The binding site on YhbY, a ribosome assembly RNA-binding protein from Electrothrix, mixes nonpolar side chains with histidines and with charges of both signs. A binder has to cover the greasy parts while offering partners to the polar groups that it takes out of water.

Target sequence: MTTEKESKKNKKPQVNLNGRQNKYLRGLGHHVDPIVYVGKEGISENVVQSVLDALRTRELIKVKLGQNCEVPKKEAAEHLAKDSGAALVQLIGKMVLLYMPNKKLDREQRIVLPK

Starting nanobody (VHH): QVQLVESGGGLVQAGGSLRLSCAASGATFSINSYTWFRQAPGKEREFVAAVSVSDGATTYLPSVKGRFTISRDNAKNTVYLQMSSLKPEDTAVYYCGGLDYNPSPSAPLRVYWGQGTQVTVSS

Predicted structure:
Amino acid sequence: MTTEKESKKNKKPQVNLNGRQNKYLRGLGHHVDPIVYVGKEGISENVVQSVLDALRTRELIKVKLGQNCEVPKKEAAEHLAKDSGAALVQLIGKMVLLYMPNKKLDREQRIVLPK
Amino acid sequence: QVQLVESGGGLVQAGGSLRLSCAASGATFSINSYTWFRQAPGKEREFVAAVSVSDGATTYLPSVKGRFTISRDNAKNTVYLQMSSLKPEDTAVYYCGGLDYNPSPSAPLRVYWGQGTQVTVSS
């Protein structure tokens, strides 16, 4: 099975975090409630669109992988991050924390990351 | 608008205790969780503890679990961090944070921070 680095020729850059930024976002995210759910269909185009829609208004979101999700949780988390362009901040249990900056938000609505 | 004001910091001997307070005021009805972070000189900011408003669930940095307790007094709109068995490594400015995660799908997530309170633990 060829699952490696199939490069997608899209114009959406992948968000990257350094270790300090990742640790900061993990701390903020402990009690963020999930707003996107993944069911038996797995990581569909509709799920990815839901992630993108949520990230348009909230730079930090949590996705819950349902008990009926057949995709292994690590693969699902990596798919969500890759297909959305968001940084994968954390995977704990069946919870996936994603971050994407949105410069169109007012300053007080943006998360200020450490350098 | 939410304002957070920390108090209770100070100088304490190793092994001692302090209780930090964080008074929240303003439009606090939308705050979903409160958190404590700390930053020592020359070090990165780090998460210390958090408490969920809805069910009171808590989370702790592993190195402080069992020594620190986060709690909330809803009537006083105040969050506490009870620190015991303090170590020099706990020396830092402690920041109270509030996470506004409004259930409205169009509302952005906001993070409010206090100005911090210094904790110094001497050996």
């Amino acid at each position: 099975m060829t699952t490696e680095k199939e490069s997608k020729k899209n114009k959406k850059p992948q968000v990257n975090l350094n270790g300090r930024q990742n640790k900061y976002l993990r701390g903020l995210g402990h009690h963020v409630d999930p707003i996107v759910y993944v069911g038996k269909e797995g990581i569909s185009e509709n799920v990815v669109q839901s992630v993108l829609d949520a990230l348009r208004t909230r730079e930090l979101i949590k996705v819950k992988l349902g008990q009926n999700c057949e995709v292994p949780k690590k693969e699902a988390a990596e798919h969500l991050a890759k297909d959305s362009g968001a940084a994968l901040v954390q995977l704990i249990g069946k919870m996936v924390l994603l971050y994407m900056p949105n410069k169109k938000l007012d300053r007080e609505q943006r998360i200020v990351l450490p350098k | 608008q939410v304002q957070l004001v920390e108090s209770g910091g100070g100088l304490v001997q190793a092994g001692g205790s302090l209780r930090l307070s964080c008074a929240a005021s303003g439009a606090t009805f939308s705050i979903n969780s409160y958190t404590w972070f700390r930053q020592a000189p020359g070090k990165e900011r780090e998460f210390v503890a958090a408490v969920s408003v809805s069910d009171g669930a808590t989370t702790y940095l592993p190195s402080v679990k069992g020594r620190f307790t986060i709690s909330r007094d809803n009537a006083k709109n105040t969050v506490y961090l009870q620190m015991s068995s303090l170590k020099p490594e706990d020396t830092a400015v402690y920041y109270c944070g509030g996470l506004d995660y409004n259930p409205s799908p169009s509302a952005p997530l906001r993070v409010y921070w206090g100005q911090g309170t210094q904790v110094t633990v001497s050996s």

Numbering runs sequentially along each chain, not by an antibody scheme. All structures and effects on binding were computed by a model, not measured.

At the start, binder framework residues Phe37, Phe47 and Trp113 covered the target helix bearing Tyr24, Gly27, Leu28 and His30. The binder's CDR2 loop met target His31, while its CDR3 loop reached target Val32, Asp33 and Arg58.

## Trial 1: positions 58 and 101

Changing binder Thr58 to Arg and Tyr101 to His left predicted affinity about the same. Either residue at 58 only grazed target His31. His101 still lay against target Val32 and Asp33, with its hydrogen bond shifted from the backbone of Asp33 to that of His31, so one polar ring may have stood in for another. Neither change was kept.

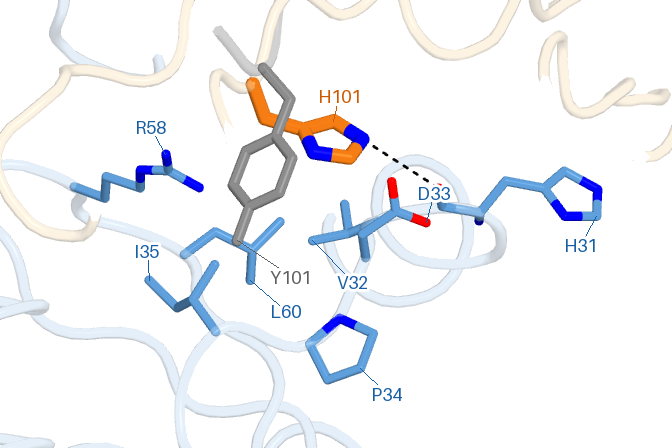
Tyr101 to His near target His31, Val32 and Asp33, with the old side chain gray, the new one orange and target residues blue. Here and below, any dashes link polar atoms that lie close in one sampled model; the text goes by what most predictions agree on, which may be fewer bonds.

## Trial 2: positions 99 and 104

Binder Leu99 to Pro with Ser104 to His gave a far poorer predicted binder. Leu99 had lightly touched target Leu28 and Val32, and Ser104 had made a backbone hydrogen bond to target Arg58. The model could not place the variant reliably. Proline may have distorted CDR3, but either change could have been responsible.

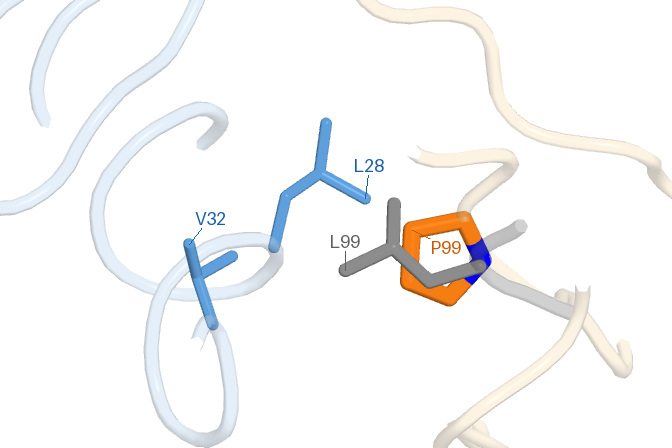
Leu99 to Pro, overlaid on the working design's pose beside target Leu28 and Val32.

## Trial 3: positions 59 and 109

Binder Thr59 to Ser and Leu109 to Ile were together predicted to impair binding. Ser59 kept threonine's contacts and added a hydrogen bond to target His30. Ile109 stayed against target Arg58 but traded Ile111 for Leu60, and binder Arg110 lost contact with target Gln109. Moving the side chain's branch point may have unsettled this stretch, although its effect was not isolated.

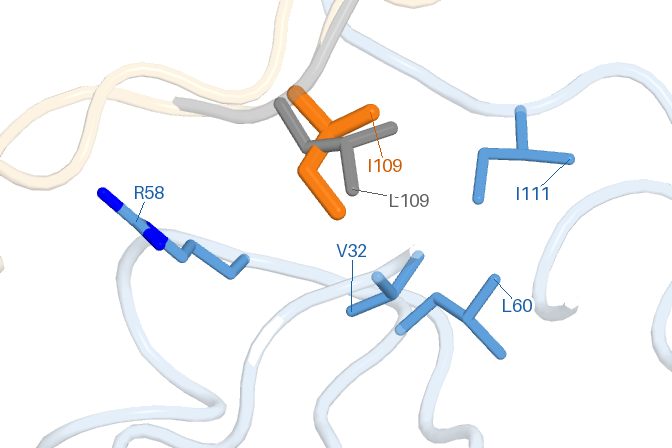
Leu109 to Ile among target Val32, Arg58, Leu60 and Ile111.

## Trial 4: position 54

With binder Ser54 changed to Lys, predicted affinity increased, and this became the working design. Serine had made no lasting target contact, whereas lysine just reached target Asp33. Binder Arg110 also gained packing against target Glu108. A long, positive side chain near a carboxylate plausibly added attraction, even with so little direct contact.

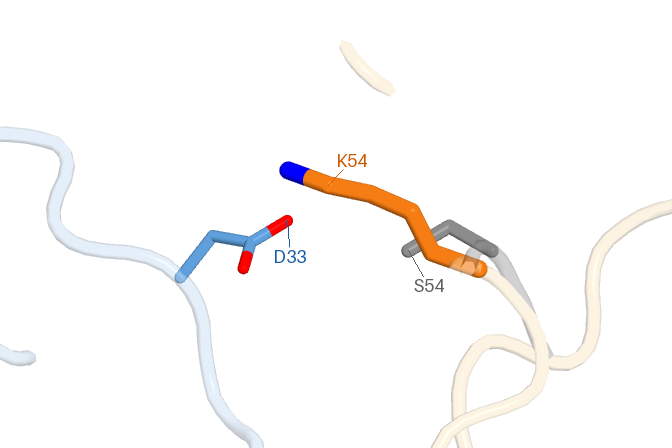
Ser54 to Lys beside target Asp33.

## Trial 5: positions 58 and 100

Binder Thr58 to Ala with Asp100 to Gln was predicted to improve binding, and both joined Lys54 in the working design. Position 58 still only brushed target His31, and neither residue at 100 held a target contact, so their own contacts did not explain the gain. Removing a negative charge may have helped the loop approach target Asp33, but neither change was tested alone.

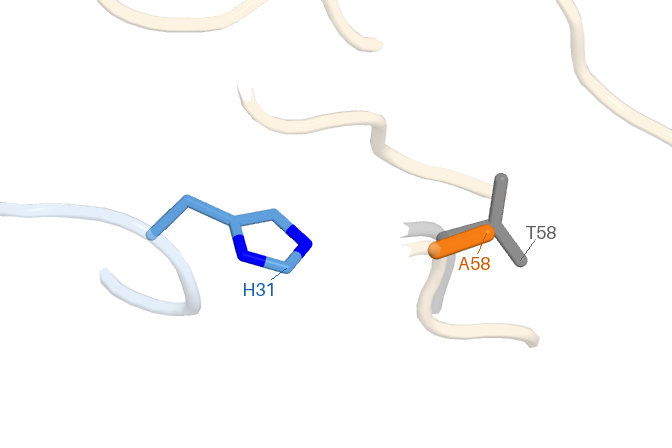
Thr58 to Ala beside target His31.

## Trial 6: position 109

Changing binder Leu109 to Glu made the design much less likely to bind, by the model. Leucine had rested against target Arg58, and the variant found no dependable pose. Glutamate might seem a natural partner for arginine, but arginine also offers a hydrocarbon stem for packing. Here a carboxylate probably paid more to shed water than it recovered.

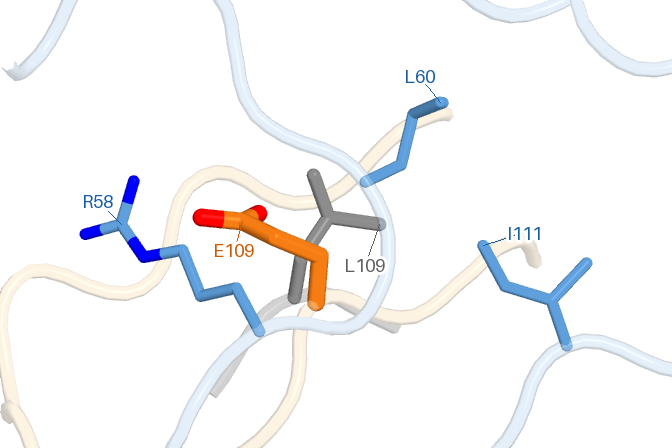
Leu109 to Glu, overlaid on the working design's pose near target Arg58, Leu60 and Ile111.

## Trial 7: position 52

Binder Ser52 to Asp was predicted to be very harmful. The small serine had sat against target His31, while the variant's placement was uncertain. Histidine is often uncharged near neutral pH, so a larger, negative side chain may have crowded this spot without earning a salt bridge.

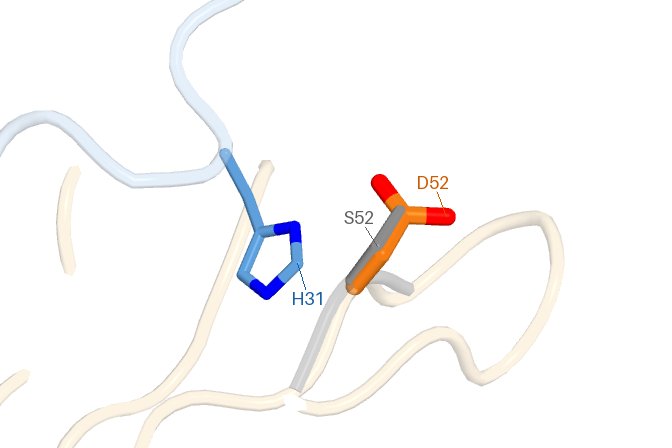
Ser52 to Asp, overlaid on the working design's pose beside target His31.

## Trial 8: position 109

Predicted affinity decreased sharply when binder Leu109 was changed to Tyr. Tyrosine kept the contact with target Arg58 and added target Ile111. Elsewhere, binder Glu46 gained a salt bridge to target Lys23, but binder Trp113 lost its packing against target Tyr24. The bulky ring may have shifted the whole nanobody, so that new contacts came at the expense of overall fit.

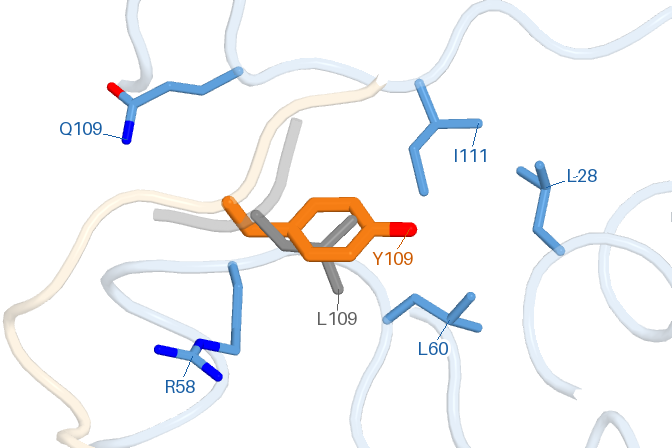
Leu109 to Tyr among target Leu28, Arg58, Leu60 and Ile111.

## Trial 9: positions 32 and 101

Binder Asn32 to Gly with Tyr101 to Ala produced a much poorer predicted binder. Asn32 had only skimmed target Asp33. Tyr101, in the working design, had hydrogen-bonded to both the backbone and side chain of Asp33 and lain against it and target Arg58. Neither replacement held a contact. Losing the ring seemed the likelier cause, though glycine could also have loosened CDR1.

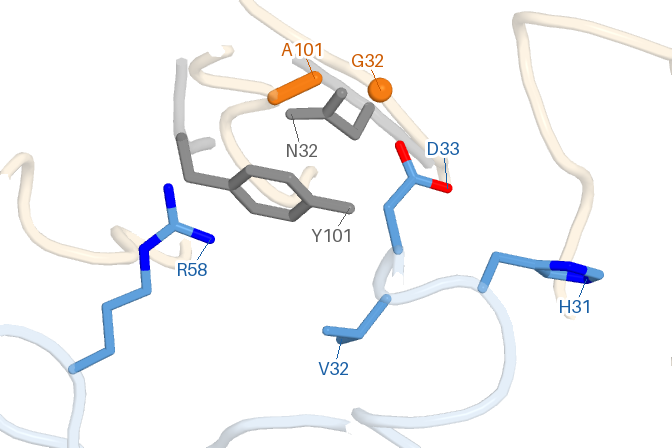
Tyr101 to Ala and Asn32 to Gly near target His31, Val32, Asp33 and Arg58.

## Trial 10: positions 99 and 104

Changing binder Leu99 to Arg and Ser104 to Gln was predicted to impair binding severely. Leu99 had packed against target Leu28, and Ser104 had formed its backbone bond to target Arg58. No trustworthy complex emerged. A charge beside the nonpolar Leu28 could have been costly, but the two changes could not be separated.

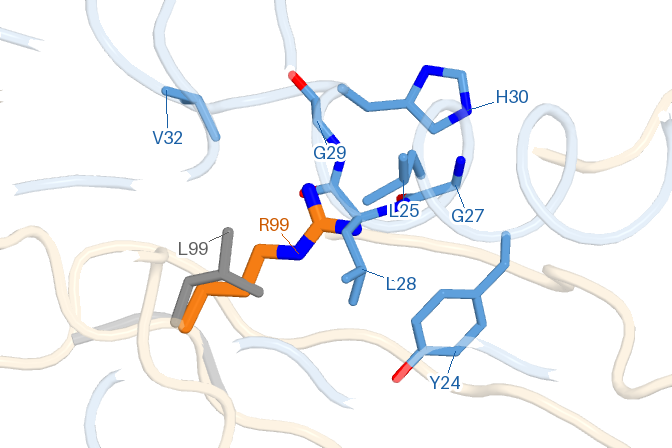
Leu99 to Arg, overlaid on the working design's pose near target Tyr24, Leu28 and Val32.

## Trial 11: positions 101 and 109

With binder Tyr101 to Asp and Leu109 to Tyr, the model judged binding far less likely. Asp101 formed a salt bridge with target Arg58, but replaced tyrosine's hydrogen bonds to target Asp33 with a close approach of like charges. Tyr109 met target Ile111 instead of Arg58. Since Tyr109 alone had been strongly disfavored, the cost of Asp101 remained unclear.

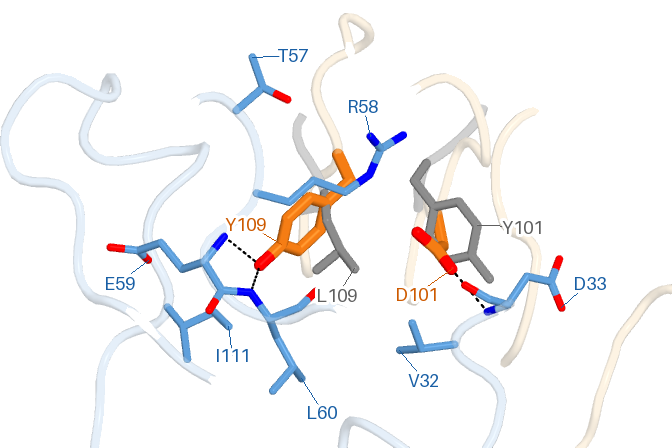
Leu109 to Tyr and Tyr101 to Asp near target Val32, Asp33, Arg58 and Ile111.

## Trial 12: position 101

Binder Tyr101 to Arg greatly decreased predicted affinity. Tyrosine had bridged target Asp33 and Arg58, whereas the variant could not be positioned with confidence. Arginine could in principle pair with Asp33, but it may have been repelled by Arg58 and been unable to reproduce the ring's fit.

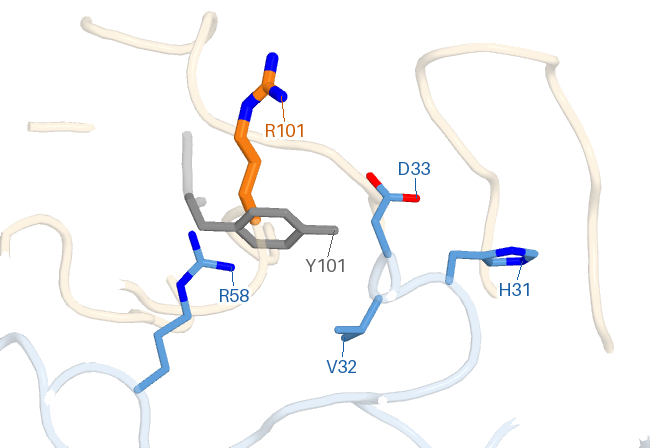
Tyr101 to Arg, overlaid on the working design's pose near target Val32, Asp33 and Arg58.

## Trial 13: positions 55 and 58

Binder Asp55 to Ser with Ala58 to Thr was predicted to be harmless, but offered no gain and was not kept. Position 55 had no stable contact either way, and position 58 stayed at the fringe of target His31. A salt bridge that binder Lys54 made with target Asp33 in the working design disappeared, suggesting that close pairing was not essential.

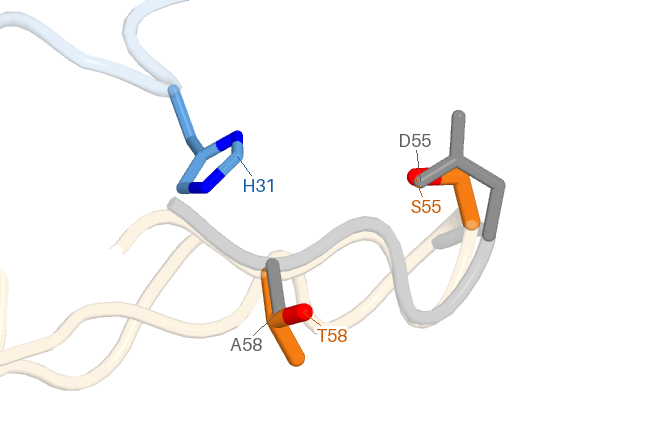
Ala58 to Thr and Asp55 to Ser, shown with target His31.

## Trial 14: positions 99 and 102

Binder Leu99 to Gln with Asn102 to Tyr made a far poorer predicted binder. The original residues had supplied packing against target Leu28 and a backbone hydrogen bond to target Arg58, respectively. Without a reliable pose, the cause was uncertain: polarity at 99, bulk at 102, or both.

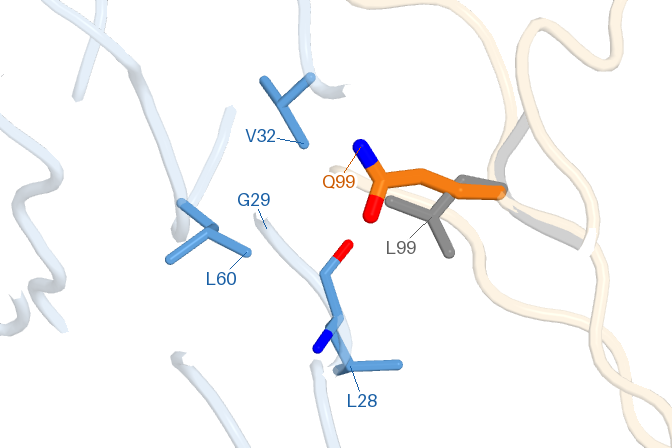
Leu99 to Gln, overlaid on the working design's pose near target Leu28, Val32 and Leu60.

## Trial 15: position 101

Changing binder Tyr101 to Lys was predicted to be highly harmful. Lysine kept none of tyrosine's hold on target Asp33 and Arg58. Although new contacts appeared elsewhere, binder Ala57 and Thr59 lost their hydrogen bonds to target His31, and binder Lys54 lost its salt bridge. The ring may therefore have helped to seat CDR2 as well.

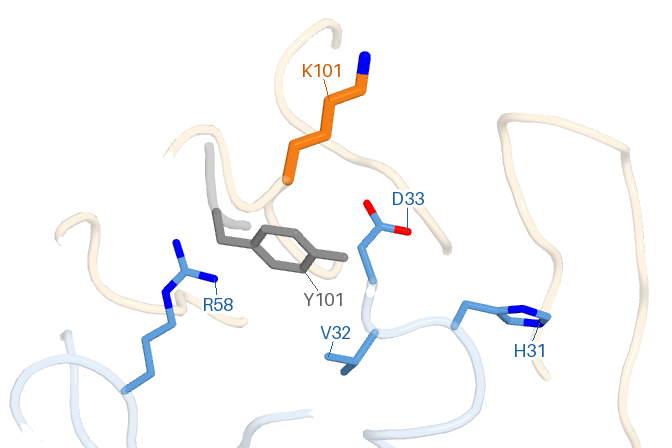
Tyr101 to Lys near target His31, Val32, Asp33 and Arg58.

## Trial 16: positions 57 and 58

Predicted affinity was essentially unchanged by binder Ala57 to Ser with Ala58 to Thr, and the working design stood. Ser57 lost alanine's backbone hydrogen bond to target His31, leaving both positions in only glancing contact with it. That bond appeared dispensable in this setting.

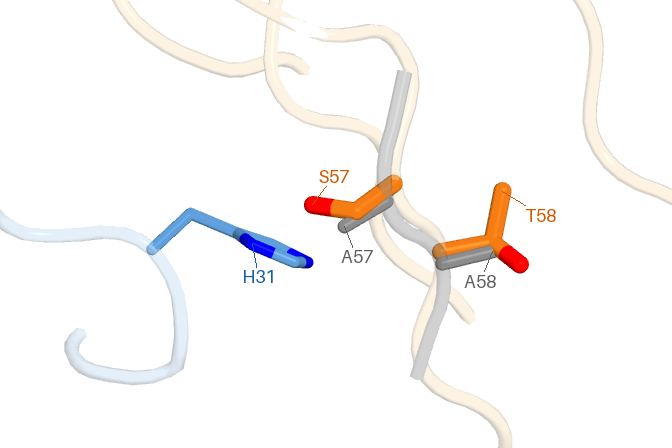
Ala57 to Ser and Ala58 to Thr beside target His31.

## Trial 17: positions 50 and 59

Binder Ala50 to Asp with Thr59 to Asp left the design far less likely to bind, by the model. Ala50 had made a backbone hydrogen bond to target His31, while Thr59 had bonded to His31 and leaned on target His30. The variant had no convincing placement, perhaps because burying carboxylates against these histidines was too costly.

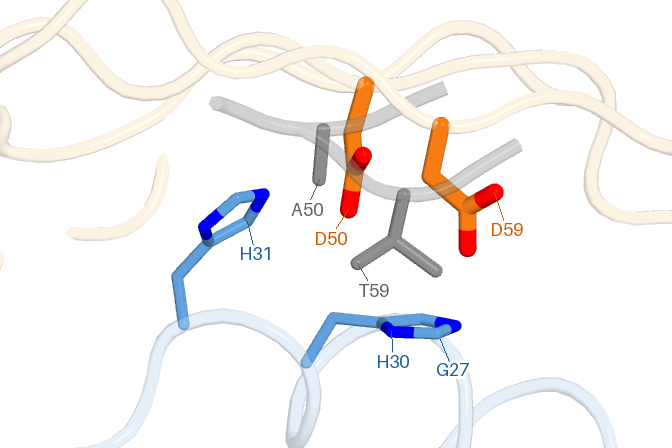
Ala50 to Asp and Thr59 to Asp, overlaid on the working design's pose near target Gly27, His30 and His31.

## The resulting design

The best design carried Ser54 to Lys, Thr58 to Ala and Asp100 to Gln. It was a far better predicted binder than the start, with a confidently modelled interface.

Final sequence: QVQLVESGGGLVQAGGSLRLSCAASGATFSINSYTWFRQAPGKEREFVAAVSVKDGAATYLPSVKGRFTISRDNAKNTVYLQMSSLKPEDTAVYYCGGLQYNPSPSAPLRVYWGQGTQVTVSS

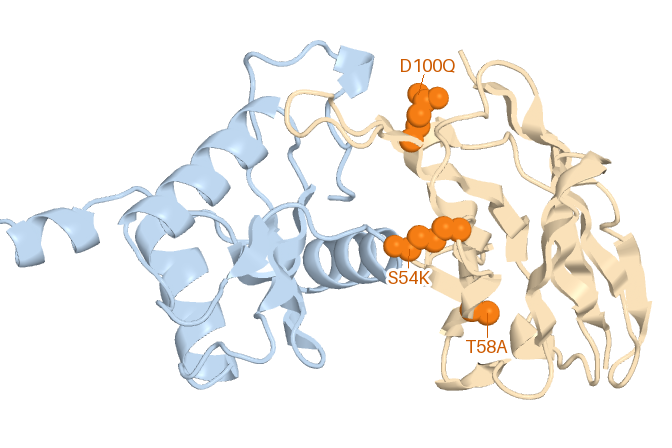
The whole final complex, with the target pale blue, the binder pale orange and side chains that differ from the start as orange spheres.

The predictions favored an interface with binder Phe37, Phe47 and Trp113 over the target helix, Leu99 and Val111 against target Leu28, and backbone hydrogen bonds from CDR3 to target Thr57 and Arg58. The framework and Val111 were never varied, and Leu99 changed only alongside other positions, so their individual importance was inferred.

At binder position 101, the model favored a ring able to hydrogen-bond: tyrosine, or histidine in one paired change. It preferred a medium, nonpolar leucine at 109 and small, neutral residues at 50, 52 and 59, facing the target histidines. The predicted gains came at the margins, from lysine at 54 near target Asp33 and from Ala58 with Gln100, although 58 also tolerated other residues. By these predictions, the things to avoid were acids against target His30 and His31, charge or loss of the ring at binder 101, an acid or extra bulk at 109, and probably proline or polar side chains at 99.